Substitutions in an antibody Fv against a Pseudomonas carboxymuconolactone decarboxylase family protein

A lysine stood at the heart of this site, on a helix between a hydrophobic leucine and phenylalanine pair and an aspartate. The target was a carboxymuconolactone decarboxylase family protein from an unclassified Pseudomonas, and the binder an antibody Fv. All structures and binding effects here were computed, and none was measured.

Target: MSASMDTGREHQNRYPQKFTELNDNVLFGDMWTRTELKPRECSLATVVAMVAMYRLEQLLFDLKRALDNGLCVDELAEVITHLAFYSGWPTAASALNFLSELQACLPIRQE

Starting Fv: VH: EVQLVESGGGLIQPGGSLRLSCVVSGFTVSDYKMSWIRQAPGKGLEWVSVIYVNGDIYYADSVKGRFTISRDSSQNTLYLQMNSLRAEDTAVYYCARDLGGLNAWGQGTLVTVSS VL: DIQMTQSPSPLSASVGDRVTITCQASQDIFGFLNWYQQKPGKAPKLLIHDASKLRAGVPSRFSGSGSGTDFTFTISSLQPEDIATYYCQQSLPPPSTFGGGTKVEIK

Here is the predicted structure of the unmutated complex.
Amino acid sequence: MSASMDTGREHQNRYPQKFTELNDNVLFGDMWTRTELKPRECSLATVVAMVAMYRLEQLLFDLKRALDNGLCVDELAEVITHLAFYSGWPTAASALNFLSELQACLPIRQE
Amino acid sequence: EVQLVESGGGLIQPGGSLRLSCVVSGFTVSDYKMSWIRQAPGKGLEWVSVIYVNGDIYYADSVKGRFTISRDSSQNTLYLQMNSLRAEDTAVYYCARDLGGLNAWGQGTLVTVSS
Amino acid sequence: DIQMTQSPSPLSASVGDRVTITCQASQDIFGFLNWYQQKPGKAPKLLIHDASKLRAGVPSRFSGSGSGTDFTFTISSLQPEDIATYYCQQSLPPPSTFGGGTKVEIK
């Protein structure tokens, strides 16, 4: 019997181990490294999906990745604004708030 | 398939200059955020510089004004121009691709700065 | 610049032990923290990105958690091949600073 304290991480194994492995290894490890689309285009698609499906818990990470992959704040704001007309104003407004919060943490853009 | 190969390291005197190259294959260098990381012998990892996909560039304070990162898409190569070298720049220099973290690294090239 | 304070350094443990390494950022980095493993003479290897997301091919005994300023890296059952130095790195703003490293040894 292990003498290790239960830190709560062991309870995260409530999901089947296979489900967790596929999520971590295939989604984040494979789909983002494929070459059929550039990372910029993958990020655009992912941000669109997260905003449109109101999946805001992960949106901050996907916005940050989009900036790393070559989208700029103005482009992301434009995409989110466009989505307000198709996916609803509340999700777009929330997404713009996340984008603003992220922008405030980053250095001033240099040319 | 993804491969990064650094070259250009060597022994140089203080005040000298050296240019490191990182030839990449399996991806296009300008499609990804790219970084230089260094590690002095027996020491930890130190971030040196990054070039973003959009062309924005940042440097560690310790190298700012002396080092210049650049890339050449036609040669699929990342560069680090190092001027006014100092003994404390002695390290193994790695290039790395950043996609959700530094997920692909080269083998490193050793730069030794000593009299 | 955001400082990353990593502890313990070094760490000795027995095969099968639960190993915990912590990393503390001097400012809120939300969840933008990565963990790397480095074996002697080799380049570092990304294990975990964005605090808790395992890279493809990383064994499930490795895990990460935390947000804000406090982050934890755990090996649930230490294996002989896990002897290495582990580094955290904040990835929100440049400079993308690393922690000082934790050398994990088998006692």

Numbering runs sequentially along each chain. At the outset, light-chain Phe32 lay against that lysine, target Lys64, while heavy-chain Lys33 paired with target Asp68. Each variant was built on the incumbent, the best design so far, and compared with it.

1. With light-chain Phe30 to Val and Lys53 to Arg, predicted binding matched the incumbent's, and the starting design stayed. The smaller valine kept target Leu60 but lost Glu101 and Cys105. As the pose shifted, the arginine exchanged a hydrogen bond to target Gln58 for contact with Phe28, close to the like charge of Arg65. These contacts were apparently either minor or offsetting.

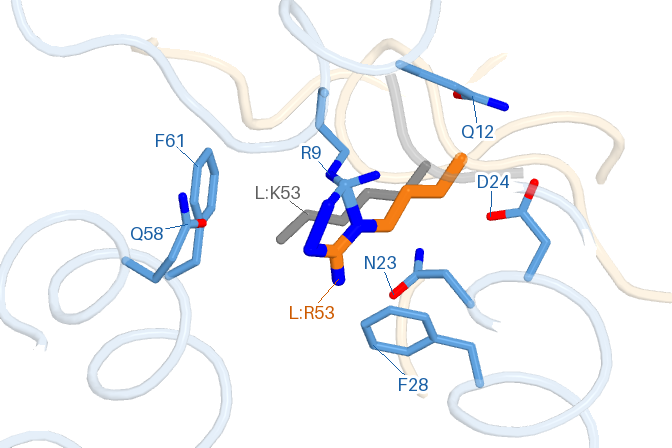
Light-chain Lys53 to Arg near target Phe28 and Gln58, with the old side chain gray, the new one orange and target residues blue. These views use one predicted model apiece and draw its polar contacts as dashes; the text follows the consensus of the predictions, so the two can differ.

2. The variant with heavy-chain Asp31 to Asn and light-chain Phe32 to Tyr was predicted to bind worse and was dropped. Asn31 kept target Pro39 but lost Lys38, a natural partner for an acid. Tyr32 preserved the ring's contacts with target Leu60, Phe61, Lys64 and Leu102 and added a hydrogen bond to the Leu60 backbone. Either the lost charge or a hydroxyl in hydrophobic surroundings could have been costly.

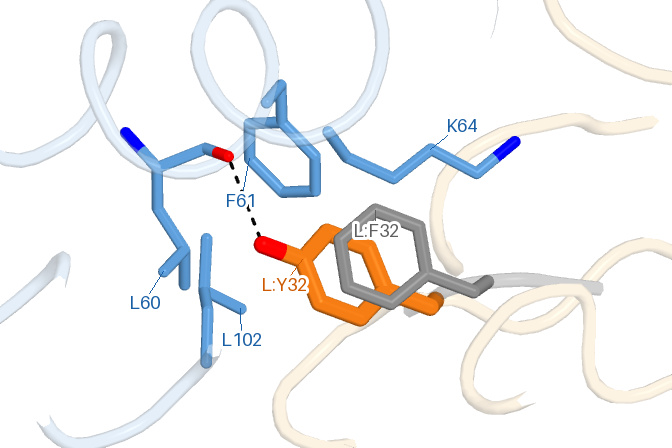
Light-chain Phe32 to Tyr among target Leu60, Phe61, Lys64 and Leu102.

3. Relative to the incumbent, heavy-chain Lys33 to Trp with light-chain Ser91 to Gln was predicted to bind far worse and was discarded. No reliable complex emerged. Tryptophan could not replace the salt bridge to target Asp68, and glutamine may have crowded the spot where the Ser91 backbone had hydrogen-bonded to target Lys64.

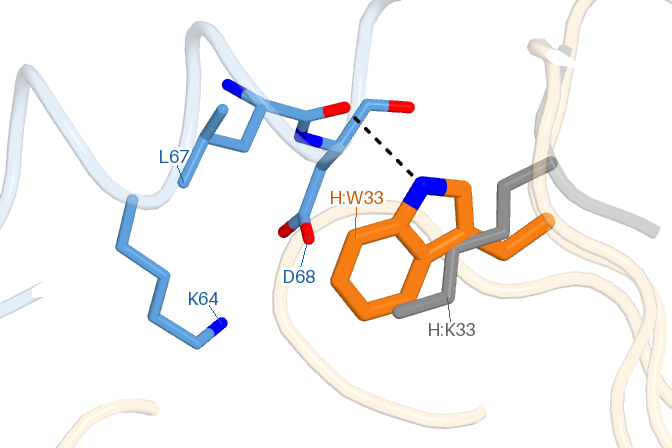
Heavy-chain Lys33 to Trp beside target Lys64, Leu67 and Asp68.

4. Light-chain Leu54 to Gln and Ala56 to Asn were expected to leave affinity about intact and were not retained. Gln54, previously without a steady partner, brushed target Thr20 and Asp24. Asn56 turned alanine's glancing approach to target Asp24 and Asn25 into firm contact, hydrogen-bonding to Asn25. A bond at this polar rim may merely have replaced one to water.

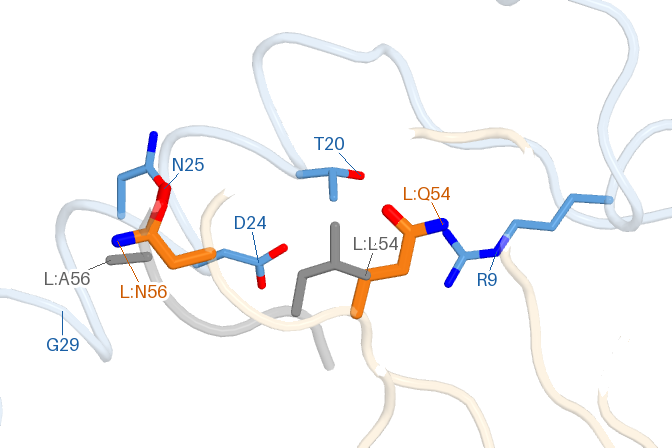
Light-chain Ala56 to Asn and Leu54 to Gln near target Thr20, Asp24 and Asn25.

5. Upon heavy-chain Gly26 to Lys and Tyr32 to Leu, the modelled complex formed about as readily, so the incumbent stood. In a shifted pose, Lys26 only grazed target Thr33, while Leu32 covered target Pro39 as tyrosine had. The proline seemed content with a nonpolar neighbour, aromatic or not.

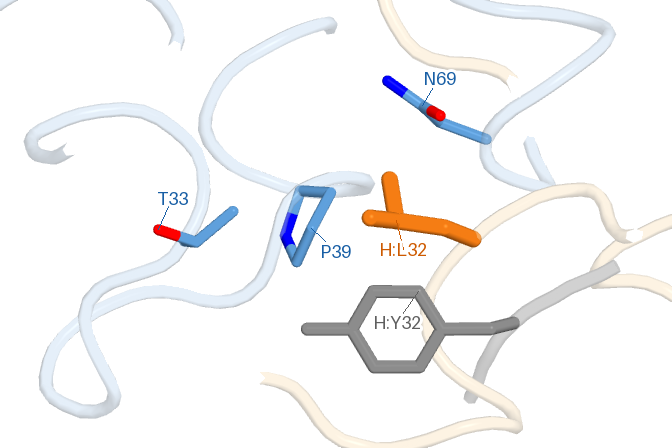
Heavy-chain Tyr32 to Leu near target Thr33, Pro39 and Asn69.

6. All told, the variant with heavy-chain Asp31 to Arg and light-chain Phe32 to Gly was predicted to bind much more weakly and was set aside. Its placement on the target was uncertain. Arginine would bring positive charge toward target Lys38, and glycine removed the ring spanning target Leu60, Phe61, Lys64 and Leu102. Either could explain the loss.

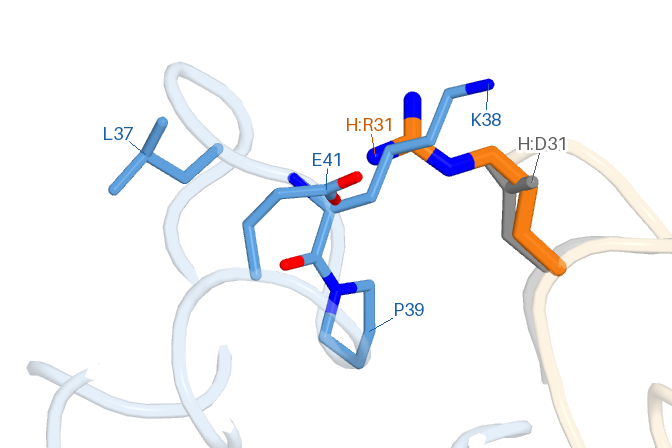
Heavy-chain Asp31 to Arg, laid onto the earlier design's pose, beside target Lys38 and Pro39.

7. With heavy-chain Tyr58 to Asp and light-chain Arg55 to Gln, computed binding was much like the incumbent's, which remained. Asp58 gave up packing against target Pro107 for a salt bridge to Arg109. The pose shifted, and heavy-chain Asp56 and the Ile57 backbone also engaged that arginine, perhaps compensating for the lost ring. Gln55, like its predecessor, only skimmed target Asp24.

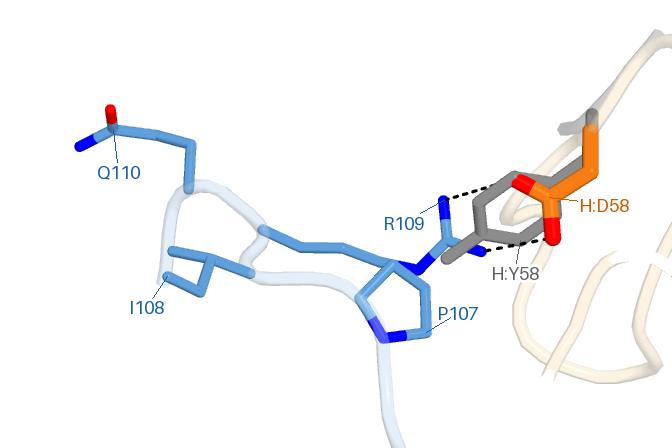
Heavy-chain Tyr58 to Asp alongside target Pro107 and Arg109.

8. The variant with heavy-chain Gly100 to Leu and light-chain His49 to Arg was predicted to bind better and became the incumbent. Where glycine had scarcely reached target Arg65, leucine met Phe28, Trp32 and Arg65. Arg49 also lay against target Phe28, whereas histidine had no steady partner. The pose shifted, bringing heavy-chain Leu99 onto target Pro39 and breaking the bond from light-chain Lys53 to target Gln58. Covering the aromatic patch plausibly outweighed placing Arg49 near the positive Arg65, though neither substitution was tested alone.

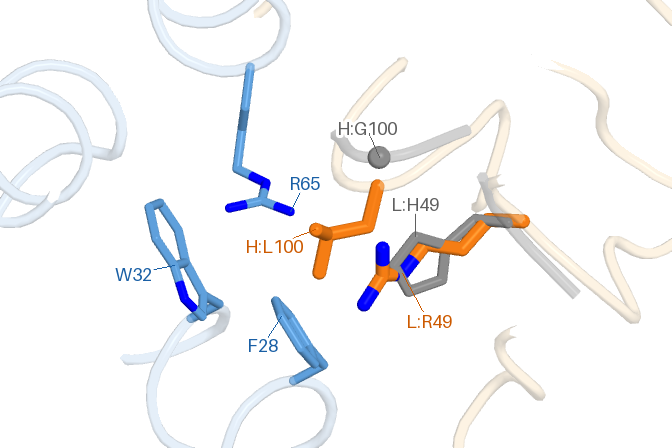
Heavy-chain Gly100 to Leu and light-chain His49 to Arg with target Phe28, Trp32 and Arg65.

9. Against this incumbent, heavy-chain Tyr58 to Arg with light-chain Gly31 to Asp was predicted to bind far worse and was rejected. Arg58 lost the firm hold on target Pro107 and merely brushed the stretch through Gln110. Unlike the earlier aspartate, it could not compensate by pairing with target Arg109. Asp31 pressed a charge against hydrophobic target Phe61, which glycine had hardly contacted, and that may also have hurt.

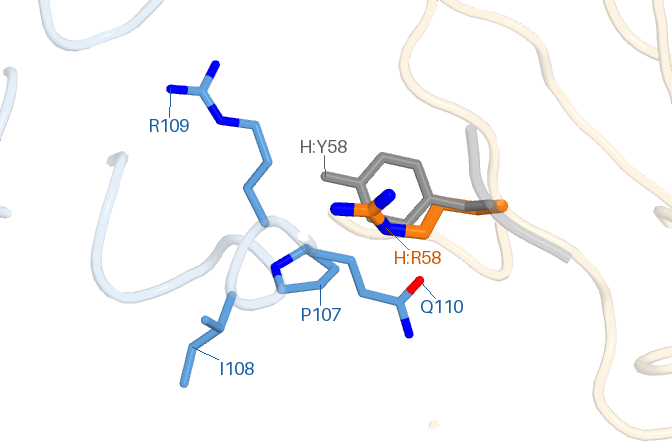
Heavy-chain Tyr58 to Arg alongside target Pro107, Ile108, Arg109 and Gln110.

10. Light-chain Gly31 to Asn and Leu54 to Arg were expected to lower affinity and were not kept. Asn31 rested on target Phe61, while Arg54 stayed as marginal to target Asp24 as leucine had been. Contacts gained elsewhere with target Lys64 and Leu102 did not rescue the variant. Both substitutions for Gly31 accompanied losses, suggesting that polar bulk, or giving up glycine's flexibility, suited this spot poorly.

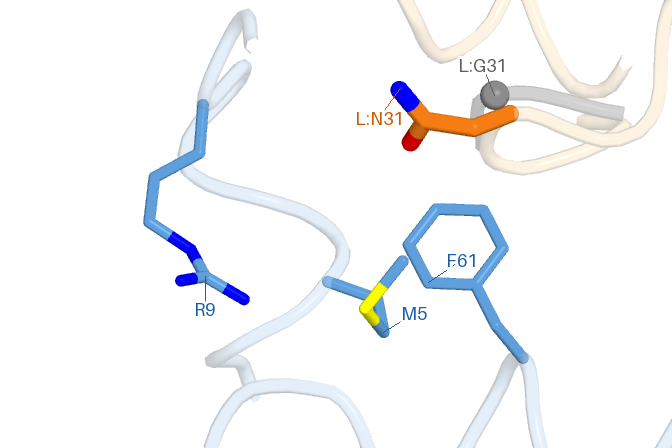
Light-chain Gly31 to Asn near target Met5, Arg9 and Phe61.

11. Upon light-chain Phe32 to Val and Asp50 to Ile, the complex was predicted to form far less readily, and the incumbent stayed. No dependable binding geometry was found. Both original residues had touched target Phe61, and valine was probably too short to span target Leu60 and Lys64 as well. The isoleucine's share of the loss was unresolved.

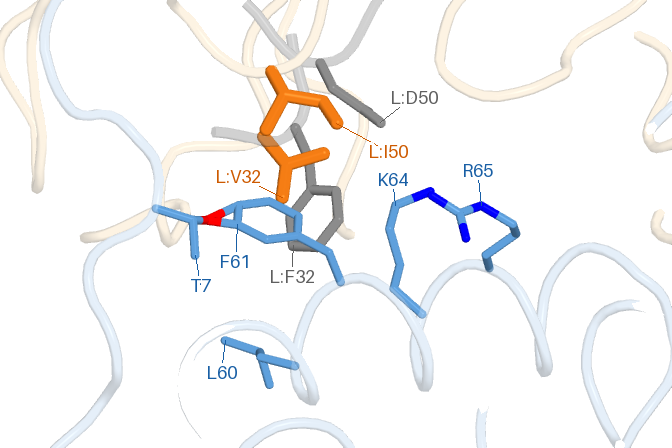
Light-chain Phe32 to Val and Asp50 to Ile near target Leu60, Phe61, Lys64 and Arg65.

12. Overall, the variant with heavy-chain Ile57 to Thr and light-chain Pro94 to Glu was predicted to bind more strongly and took over as incumbent. Position 57 made no steady contact before or after. Glu94 kept proline's contact with target Pro107 and added a main-chain hydrogen bond with Cys105, possibly because it had the amide hydrogen that proline lacks. The pose also moved: heavy-chain Tyr52 gained target Leu67, while heavy-chain Leu100 left target Arg65 and light-chain Ser91 lost its backbone bond to target Lys64. No single change could be credited.

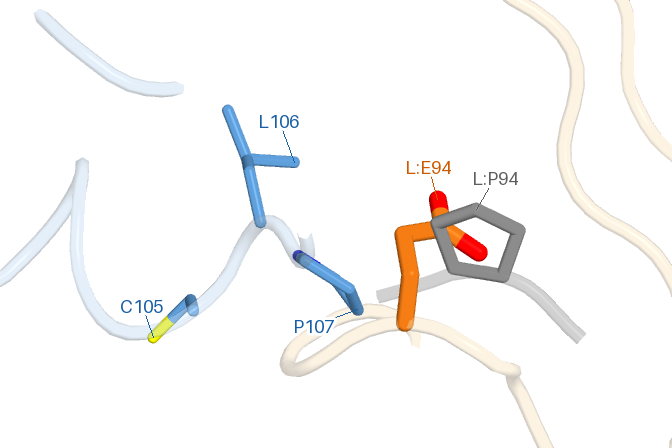
Light-chain Pro94 to Glu beside target Cys105, Leu106 and Pro107.

13. With light-chain Leu54 to Tyr and Ala56 to Phe, the Fv was predicted to bind more loosely, and both were dropped. Glancing contacts became close ones, with both rings against target Asp24 and Phe56 also against target Asn25. The pose shifted, and light-chain Arg49 lost target Phe28. Aromatic bulk probably suited this polar rim less well than the amides tolerated earlier.

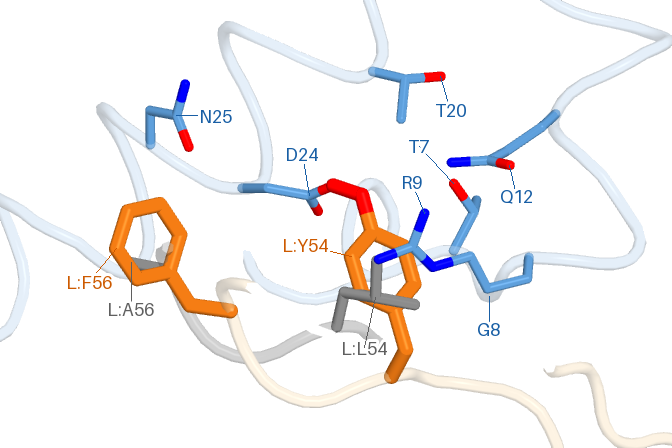
Light-chain Leu54 to Tyr and Ala56 to Phe near target Asp24 and Asn25.

14. The variant with heavy-chain Asn54 to Pro and Asp98 to Glu was predicted to bind better and replaced the incumbent. Asparagine had only grazed target Cys72, whereas proline settled against target Gly70 and may have stiffened its own loop. The longer Glu98 reached target Asp68 but remained an acid beside an acid, so that contact did not readily explain the gain. Light-chain Ser91 again hydrogen-bonded to target Lys64, while heavy-chain Val53 lost target Asn69.

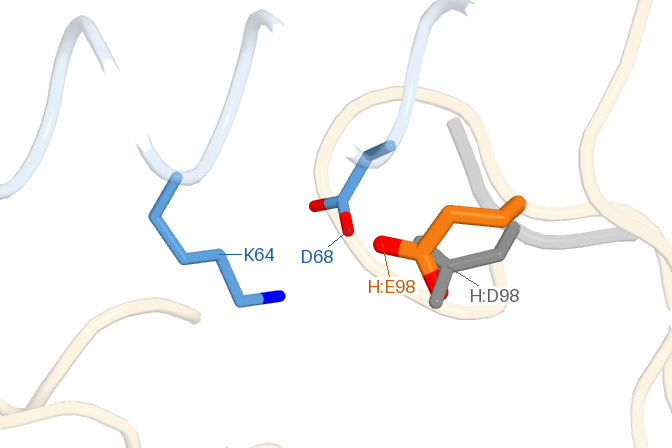
Heavy-chain Asp98 to Glu near target Lys64 and Asp68.

15. Relative to that incumbent, light-chain Phe30 to Val with Lys53 to Arg was predicted to bind about the same and was not adopted. Phe30 by now contacted only target Leu60, and valine kept this while adding Phe61. Lys53 had brushed target Gln12, whereas arginine formed a salt bridge with target Asp24. As in variant 1, the pair rearranged contacts without evident net benefit.

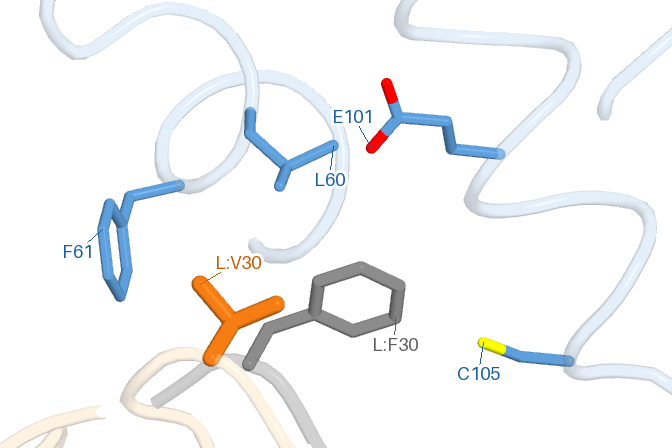
Light-chain Phe30 to Val with target Leu60, Phe61, Glu101 and Cys105.

The best design was variant 14, with a confidently modelled interface and far better predicted binding than the start. It carried heavy-chain Asn54 to Pro, Ile57 to Thr, Asp98 to Glu and Gly100 to Leu, plus light-chain His49 to Arg and Pro94 to Glu.

Final Fv: VH: EVQLVESGGGLIQPGGSLRLSCVVSGFTVSDYKMSWIRQAPGKGLEWVSVIYVPGDTYYADSVKGRFTISRDSSQNTLYLQMNSLRAEDTAVYYCARELLGLNAWGQGTLVTVSS VL: DIQMTQSPSPLSASVGDRVTITCQASQDIFGFLNWYQQKPGKAPKLLIRDASKLRAGVPSRFSGSGSGTDFTFTISSLQPEDIATYYCQQSLPEPSTFGGGTKVEIK

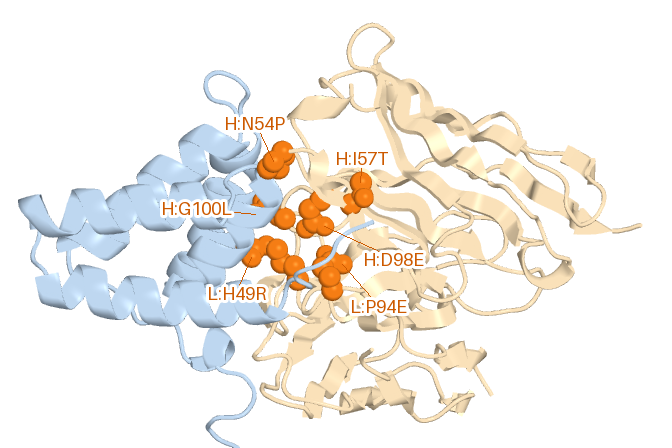
The final complex, with the target pale blue, the binder pale orange and side chains that differ from the start as orange spheres.

Since substitutions came in pairs, preferences at single positions remained inferences. The predictions favored a core of light-chain Phe32 against target Leu60, Phe61, Lys64 and Leu102, small light-chain Ser91 beside target Lys64, and opposite charges from heavy-chain Lys33 to target Asp68 and heavy-chain Asp31 to target Lys38. Around this they favored heavy-chain Leu100 with light-chain Arg49 over target Phe28, heavy-chain Pro54 at target Gly70 together with Glu98, and a backbone at light-chain 94 free to bond with target Cys105. Smaller nonpolar residues were tolerated at light-chain 30 and heavy-chain 32, and either tyrosine or aspartate at heavy-chain 58. The predictions disfavored shrinking light-chain Phe32, polar replacements for light-chain Gly31, arginine facing target Lys38 or Arg109, and aromatic bulk against target Asp24 and Asn25.